The target is a carboxypeptidase regulatory-like domain-containing protein from Planctomycetales.

Target sequence: MLAVALLLALGCGENMPVGDRVPTVPVKGQLLVDGEPAAAVKVQCVRNSGPQDGLPGSGAFTDEEGRFAVSTFVSGDGVPTGAYRVTFFWGQYNLMNGRYVGPDKLEGKYSDPDESKITFTVEDQGKPVDLGTIELSTK

Starting binder: QSYDDYKDLRLIVQNSPEEAIKIVKNLPDLDKESAYDMAEILRNILEKNVKDEEKKEKILKAIAEFESQ

Computed backbone of the complex, before any changes:
Amino acid sequence: MLAVALLLALGCGENMPVGDRVPTVPVKGQLLVDGEPAAAVKVQCVRNSGPQDGLPGSGAFTDEEGRFAVSTFVSGDGVPTGAYRVTFFWGQYNLMNGRYVGPDKLEGKYSDPDESKITFTVEDQGKPVDLGTIELSTK
Amino acid sequence: QSYDDYKDLRLIVQNSPEEAIKIVKNLPDLDKESAYDMAEILRNILEKNVKDEEKKEKILKAIAEFESQ
Repeated sequence: MLAVALLLALGCGENMPVGDRVPTVPVKGQLLVDGEPAAAVKVQCVRNSGPQDGLPGSGAFTDEEGRFAVSTFVSGDGVPTGAYRVTFFWGQYNLMNGRYVGPDKLEGKYSDPDESKITFTVEDQGKPVDLGTIELSTK
Repeated sequence: QSYDDYKDLRLIVQNSPEEAIKIVKNLPDLDKESAYDMAEILRNILEKNVKDEEKKEKILKAIAEFESQ
């Protein structure tokens, strides 16, 4: 019944989707590494359904206070419905190849989604998710 | 497209002015033509994605210092 969702264009439910976007739920948190805020850490929310679902990746970079708000389609919109594992990679942006690359200051301890201890599930039109203060260690 | 090719750069610049400034200080590592092209990309990212005027001005100042060499 794909046409039913489109018939709600006069309603406020989806706020006039643009392109191939789907609804999202805000997700935020704060990262400390060895007790201190860590800036420019790449946070990824890896969907259990995998990348073949046709959706953009969901991620963030931490600010100077270690805070992050996850983006998928636009800044701060959060993540689509689904189950997620959270990973962290603390590299730097390389202008020569246009990529955020290693070496990872976390030495790979938190970058494998299969090893992630932080998971969450988002329901359609669910409440915003606050992951709280996440404490990582380089040691 | 080229817009999405810079997603990580855009997100870093939005969230961390200090990290953005470090990136700008690496512009001389590129050849001159590529460095000027990247400076233009950074300006466009700032204009479209950074609303905090204090953060934007800090990064814009670093770019201008590079271009004035």

None of these binders has been made or tested; all structures and binding effects are predictions.

## Variant 1

Problem: Does N26D leave predicted binding intact?

Solution: Yes, essentially untouched. This helix 2 position only grazes target L95 as either amide or acid, so little seems to depend on it. The starting binder remains the parent sequence, the best design so far.

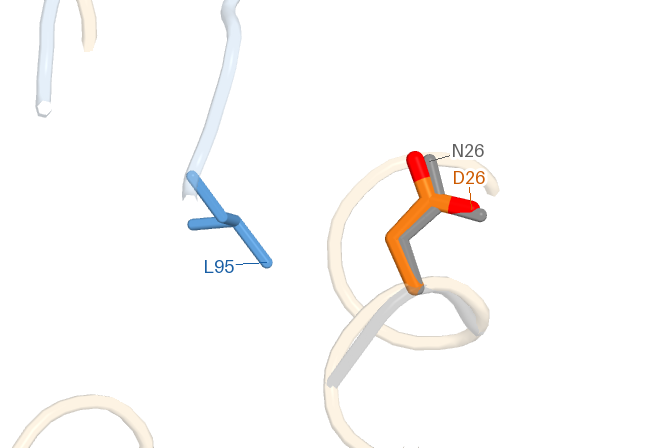
N26D near target L95, with the old binder overlaid on the new pose, the old side chain gray, the new one orange and the target blue. The close-ups each come from a single predicted structure, whose polar contacts are dashed; the text goes by what most predictions agree on, which may be fewer bonds.

## Variant 2

Problem: Should I prioritize P17A with L27H when choosing binders to make?

Solution: No, predicted binding falls sharply. In helix 2, P17 brushes target E64 and L27 rests against target L95. The variant has no reliable pose. Polar histidine may suit L95 poorly, though the edits cannot be separated.

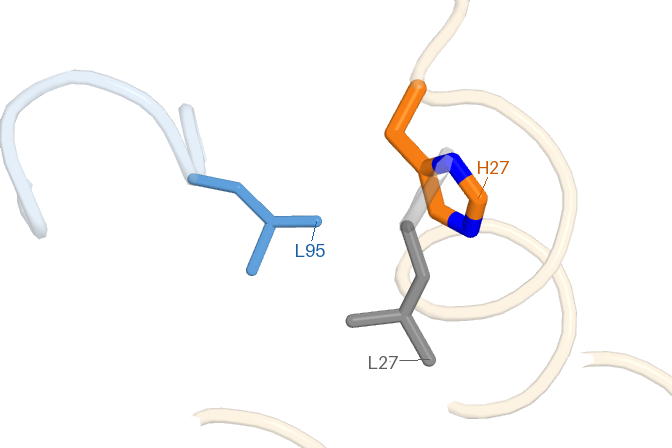
L27H beside target L95, overlaid on the earlier pose.

## Variant 3

Problem: Is M38I favourable or unfavourable for predicted binding?

Solution: Strongly unfavourable. From helix 3, methionine lies against target L95, which isoleucine scarcely reaches. Both are hydrophobic, so methionine's length and flexibility probably matter.

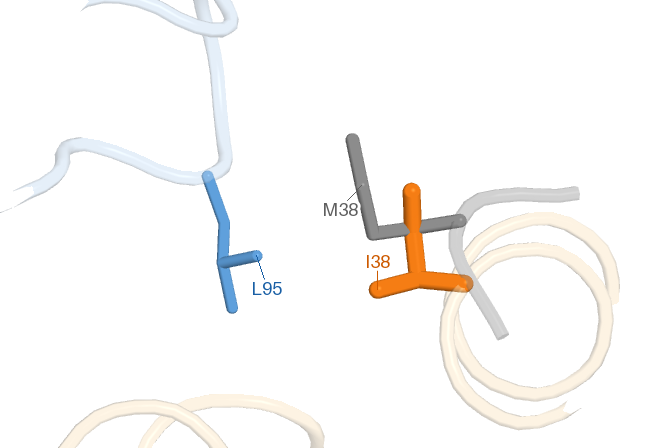
M38I beside target L95.

## Variant 4

Problem: Is the L9A, I23E variant predicted to be the better binder?

Solution: No, far worse, and its placement is uncertain. L9 in helix 1 and I23 in helix 2 both meet target Y93, and I23 also meets target L95. Shrinking one and charging the other plausibly spoils this hydrophobic patch.

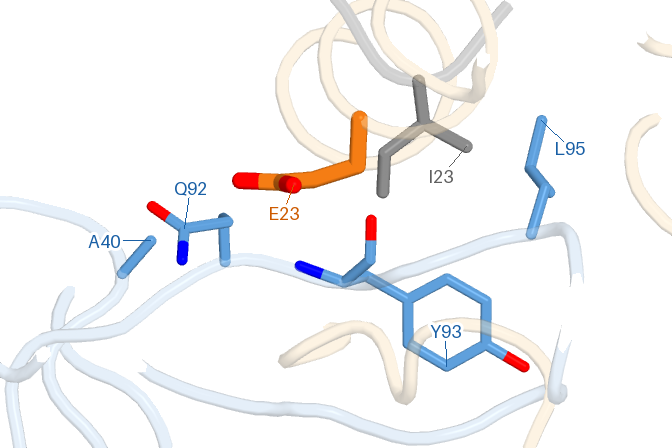
I23E near target Y93 and L95, overlaid on the earlier pose.

## Variant 5

Problem: Is binding expected to survive K7D?

Solution: No, it is badly impaired. The helix 1 lysine skims target G57, whereas aspartate makes no lasting contact. The binder shifts, and its N15 leaves target D63. A short acid is probably a poor partner for the nearby backbone carbonyls.

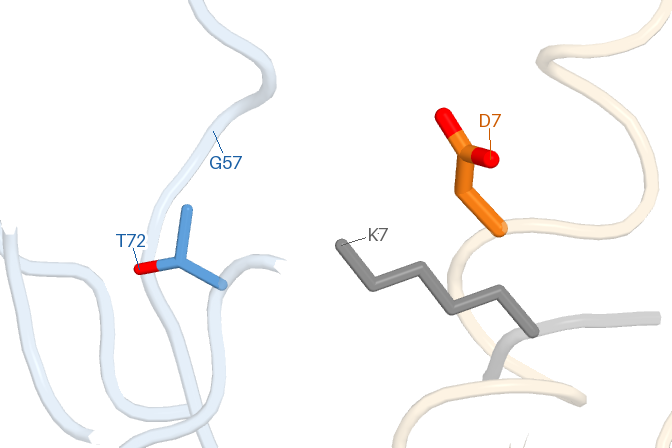
K7D near target G57 and T72.

## Variant 6

Problem: Does K7R deserve priority?

Solution: Yes, predicted binding rises. Where lysine only skimmed, arginine hydrogen-bonds to the backbone of target G57, S71 and T72, probably because its broad guanidinium group can donate in several directions. The pose shifts: binder R10 gains a hydrogen bond to target S75, and binder D8 leaves target Y100. This becomes the parent sequence.

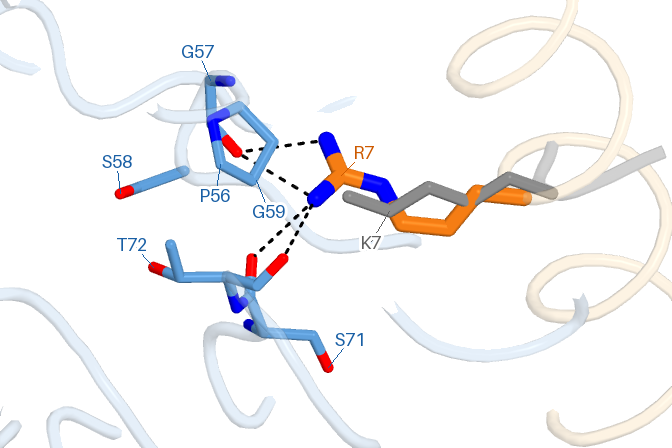
K7R among target G57, S71 and T72, with the old binder overlaid on the new pose.

## Variant 7

Problem: Is N15G predicted to help or harm binding?

Solution: It does considerable harm. Asparagine at the end of helix 1 leans on target D63, while glycine hardly touches it. Binder R10 also loses target S75, and binder P17 loses target E64. Removing the side chain may loosen this edge in the present sequence.

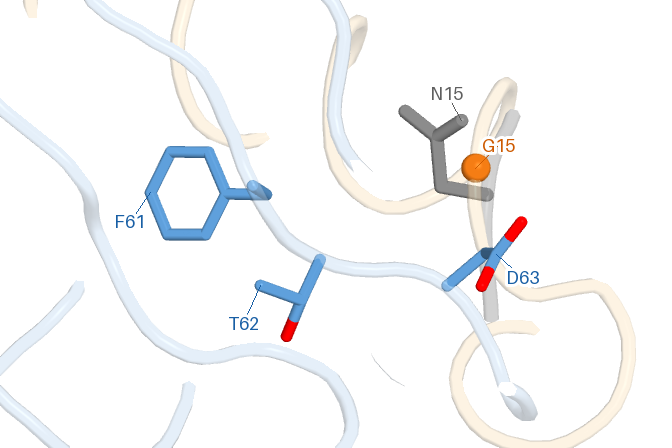
N15G near target F61, T62 and D63.

## Variant 8

Problem: Does S16H with E18R make a better predicted binder?

Solution: No, a much worse one. Loop residue S16 hydrogen-bonds to target E64, and E18 in helix 2 lies against that same glutamate. Arginine might look complementary, but no dependable pose emerges, and either edit could be responsible.

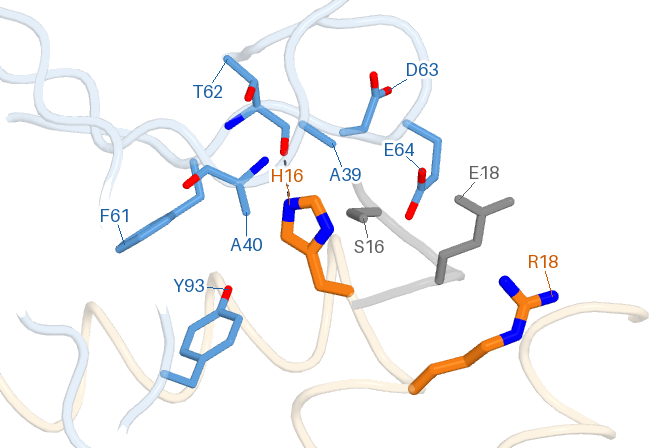
S16H and E18R near target D63 and E64.

## Variant 9

Problem: Do N15H and M38V preserve predicted binding?

Solution: No, they weaken it greatly. The parent sequence sets N15 against target D63 and M38 against target L95; the variant cannot be placed with confidence. Valine may fall short of L95 as isoleucine did, but histidine could contribute too.

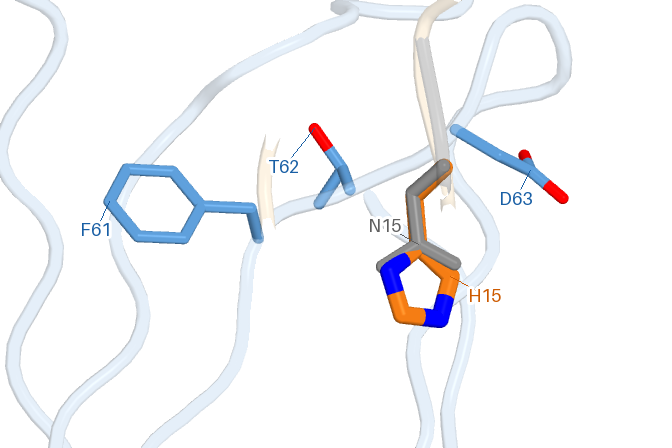
N15H near target F61, T62 and D63.

## Variant 10

Problem: Should I prioritize the combination I12L, N15G, N26D and N49M?

Solution: Yes, binding is predicted to improve. In helix 1, L12 keeps isoleucine's contacts with target F61 and Y93 and trades target Y100 for A40. G15 sits lightly by target F61, T62 and D63. D26 still grazes target L95, and position 49 in helix 3 has no stable contact before or after. Hydrogen bonds from binder R10 and Q14 to target S75, and from binder S16 to target E64, disappear.

Leucine may fit better, but no edit can be credited individually. N15G was harmful alone, so its effect appears to depend on context. All four edits enter the parent sequence.

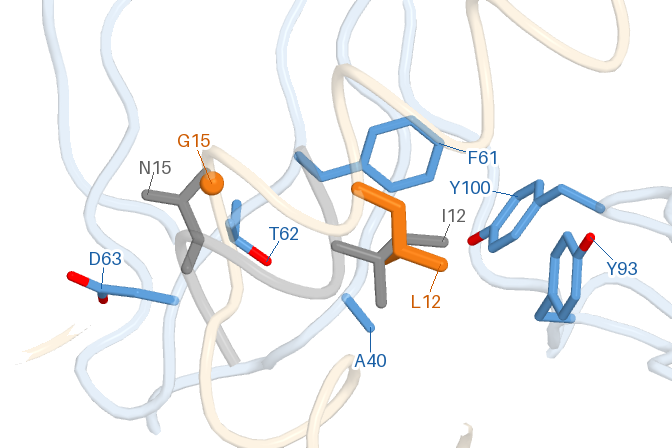
I12L and N15G near target A40, F61, D63 and Y93.

## Variant 11

Problem: Is Q1M with R10M favourable for predicted binding?

Solution: Favourable. Unlike glutamine, the N-terminal methionine brushes target Y93 and G98. Position 10 in helix 1 gives up a faint contact with target N15. Binder M49 now settles against target S75 and forms a backbone hydrogen bond with it. These modest changes do not clearly explain the gain. Both edits join the parent sequence.

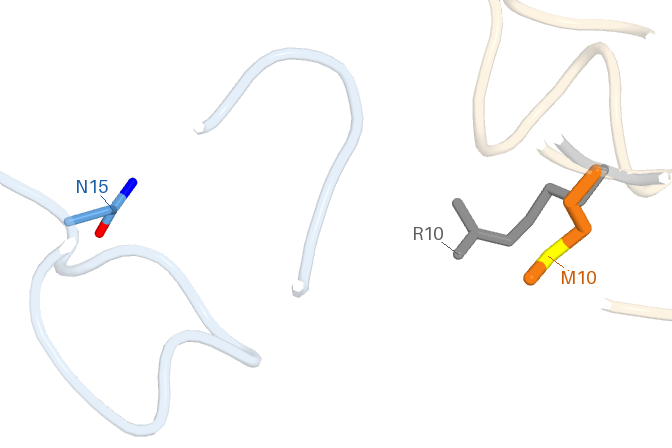
R10M near target N15.

## Variant 12

Problem: Is a variant with R7E, D8E, L12Y and E19I predicted to bind better?

Solution: No, far worse, with no trustworthy pose. The edits disturb R7's bonds to the target G57 and T72 backbone, D8's salt bridge with target K42, L12's hydrophobic seat, and the contact of helix 2's E19 with target A40. Charge reversal at position 7 is a suspect, given K7D.

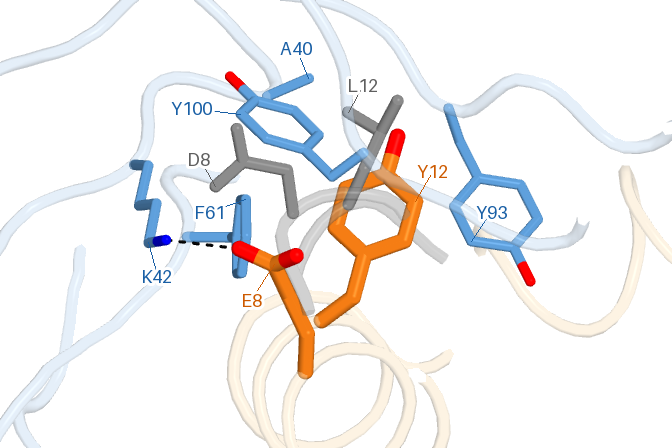
L12Y and D8E near target K42, F61 and Y93.

## Variant 13

Problem: Does D8H leave predicted binding intact?

Solution: No, it impairs it. The helix 1 aspartate forms a salt bridge with target K42, while histidine only brushes K42 and target F61. Binder L11 also leaves target G59. Losing the charge pair is the likely cost.

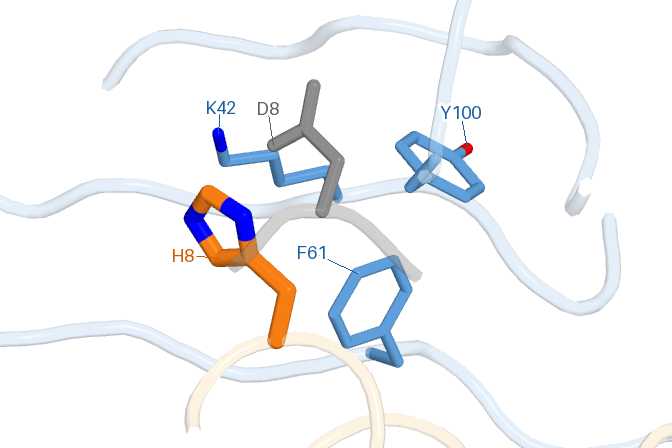
D8H near target K42, F61 and Y100.

## Variant 14

Problem: Is a variant with D5R, L11T, G15Y and S16L worth prioritizing?

Solution: No, predicted binding drops steeply. In helix 1, D5R turns a salt bridge with target R99 into a meeting of like charges, and L11T gives up close contact with target G59 and F61. Y15 only skims target D63 and S75, though L16 fits more closely than serine against target A40 and D63.

The binder shifts, gaining contacts from Y3 to the target F73 backbone and from D8 to target F61, but losing the R7 bond to target T72 and the M49 bond to target S75. Repulsion and lost hydrophobic contact may both contribute.

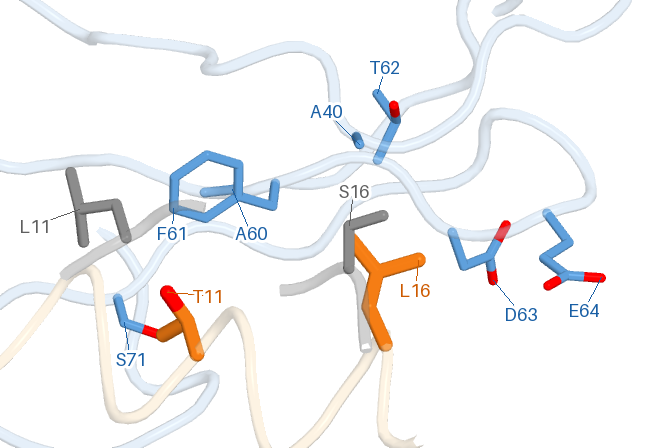
S16L and L11T near target A40, F61, D63 and S71.

## Variant 15

Problem: Is G15M with M49V predicted to be favourable or unfavourable?

Solution: Very unfavourable. M15 presses on target F61 and D63, which glycine only grazed, while V49 loses target S75. Binder D8 gains target F61, and binder L11 moves from target G59 to S71. Bulk at position 15 may displace helix 1, but its effect is not isolated.

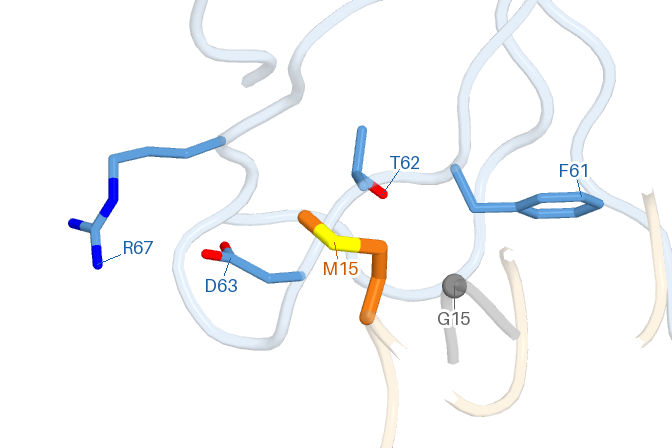
G15M near target F61 and D63.

## Variant 16

Problem: Is the R7M, E18P variant the better predicted binder?

Solution: No, it is worse. Methionine cannot donate arginine's hydrogen bonds to target G57 and T72 and makes no lasting contact. P18 still lies against target E64, so position 7 is the likelier cause.

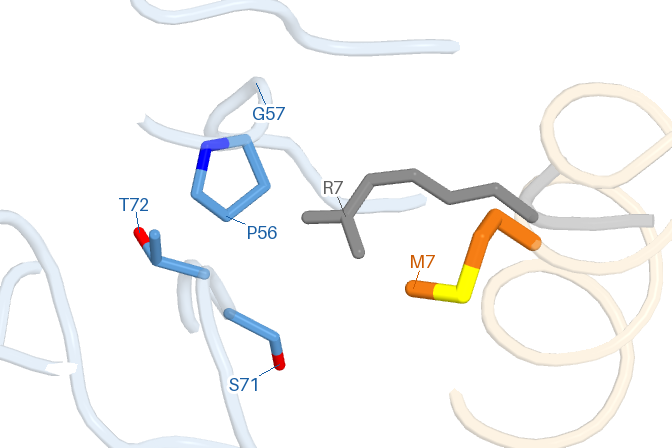
R7M near target G57, S71 and T72.

## Variant 17

Problem: Is binding expected to withstand L12F?

Solution: No, it suffers greatly. Phenylalanine meets the same target residues as leucine: A40, F61 and Y93. Binder M1 gains target G98, and binder D8 gains target F61 and Y93. However, binder L11 leaves target G59, and binder L27 and M38 both leave target L95. The larger ring may wedge the surfaces apart.

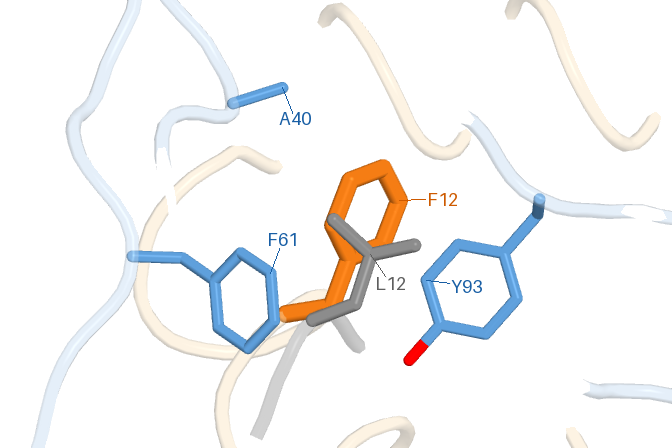
L12F among target A40, F61 and Y93.

## Variant 18

Problem: Should I prioritize Y3K, R7V, D8F and L11E together?

Solution: No, predicted binding falls a long way, and the pose is unresolved. Y3 has no stable target contact, but the other helix 1 edits remove arginine's hydrogen bonding, the acid paired with target K42, and the leucine covering target F61. Their individual costs are unknown.

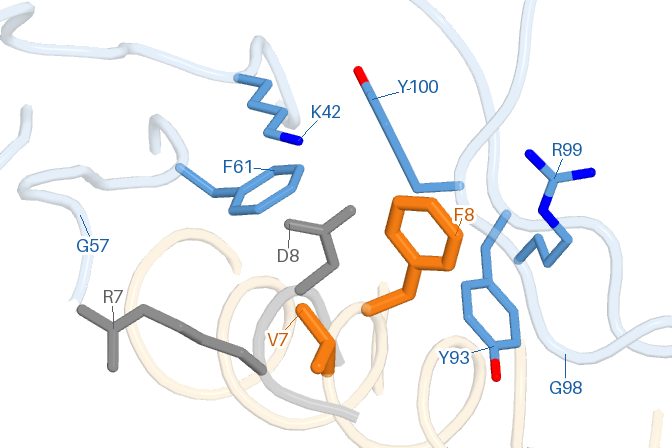
R7V and D8F near target K42, G57 and F61, overlaid on the earlier pose.

## Variant 19

Problem: Is E18D with K55E good or bad for predicted binding?

Solution: Neither; it looks neutral. D18 stays against target E64, with their like charges close, and position 55 in helix 4 loses a faint contact with target D63. Binder S16 gains a hydrogen bond to the target T62 backbone, while binder M49 leaves target S75. These changes may offset one another or matter little. The parent sequence stands.

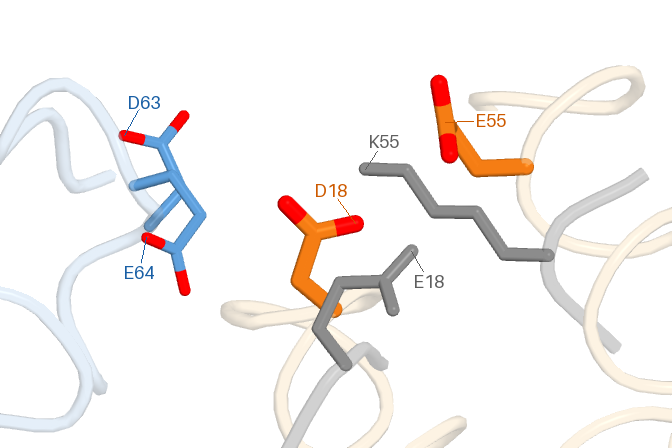
E18D and K55E near target D63 and E64.

## What the target wants

The best design is variant 11, carrying Q1M, K7R, R10M, I12L, N15G, N26D and N49M. It has a confidently modelled interface and is predicted to bind far better than the starting binder.

Final sequence: MSYDDYRDLMLLVQGSPEEAIKIVKDLPDLDKESAYDMAEILRNILEKMVKDEEKKEKILKAIAEFESQ

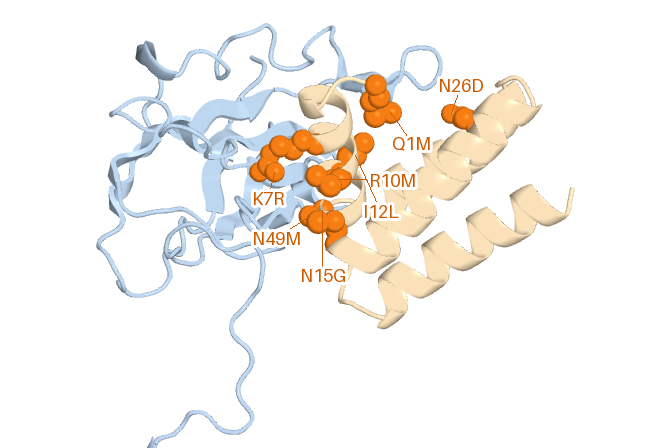
The final complex, with the target pale blue, the binder pale orange and side chains that differ from the start as orange spheres.

The predictions favor a hydrophobic centre. Binder L9, L11, L12 and I23 cover the surface around target F61 and Y93, while binder L27, L30 and M38 gather around target L95. Shape counts, with leucine preferred to phenylalanine at position 12 and methionine to isoleucine at 38.

Around that centre, they favor arginine at binder position 7 for the target G57 and T72 backbone, and aspartate at 8 for target K42. Binder D5 pairs with target R99, although its value is never isolated.

The predictions argue against acids at position 7 and, on the evidence of combined edits only, against polar replacements in the centre and bulky residues at 15. Glycine at 15 succeeds only alongside other edits. Position 26 accepts either asparagine or aspartate, and the contact between binder M49 and target S75 appears dispensable in at least one setting.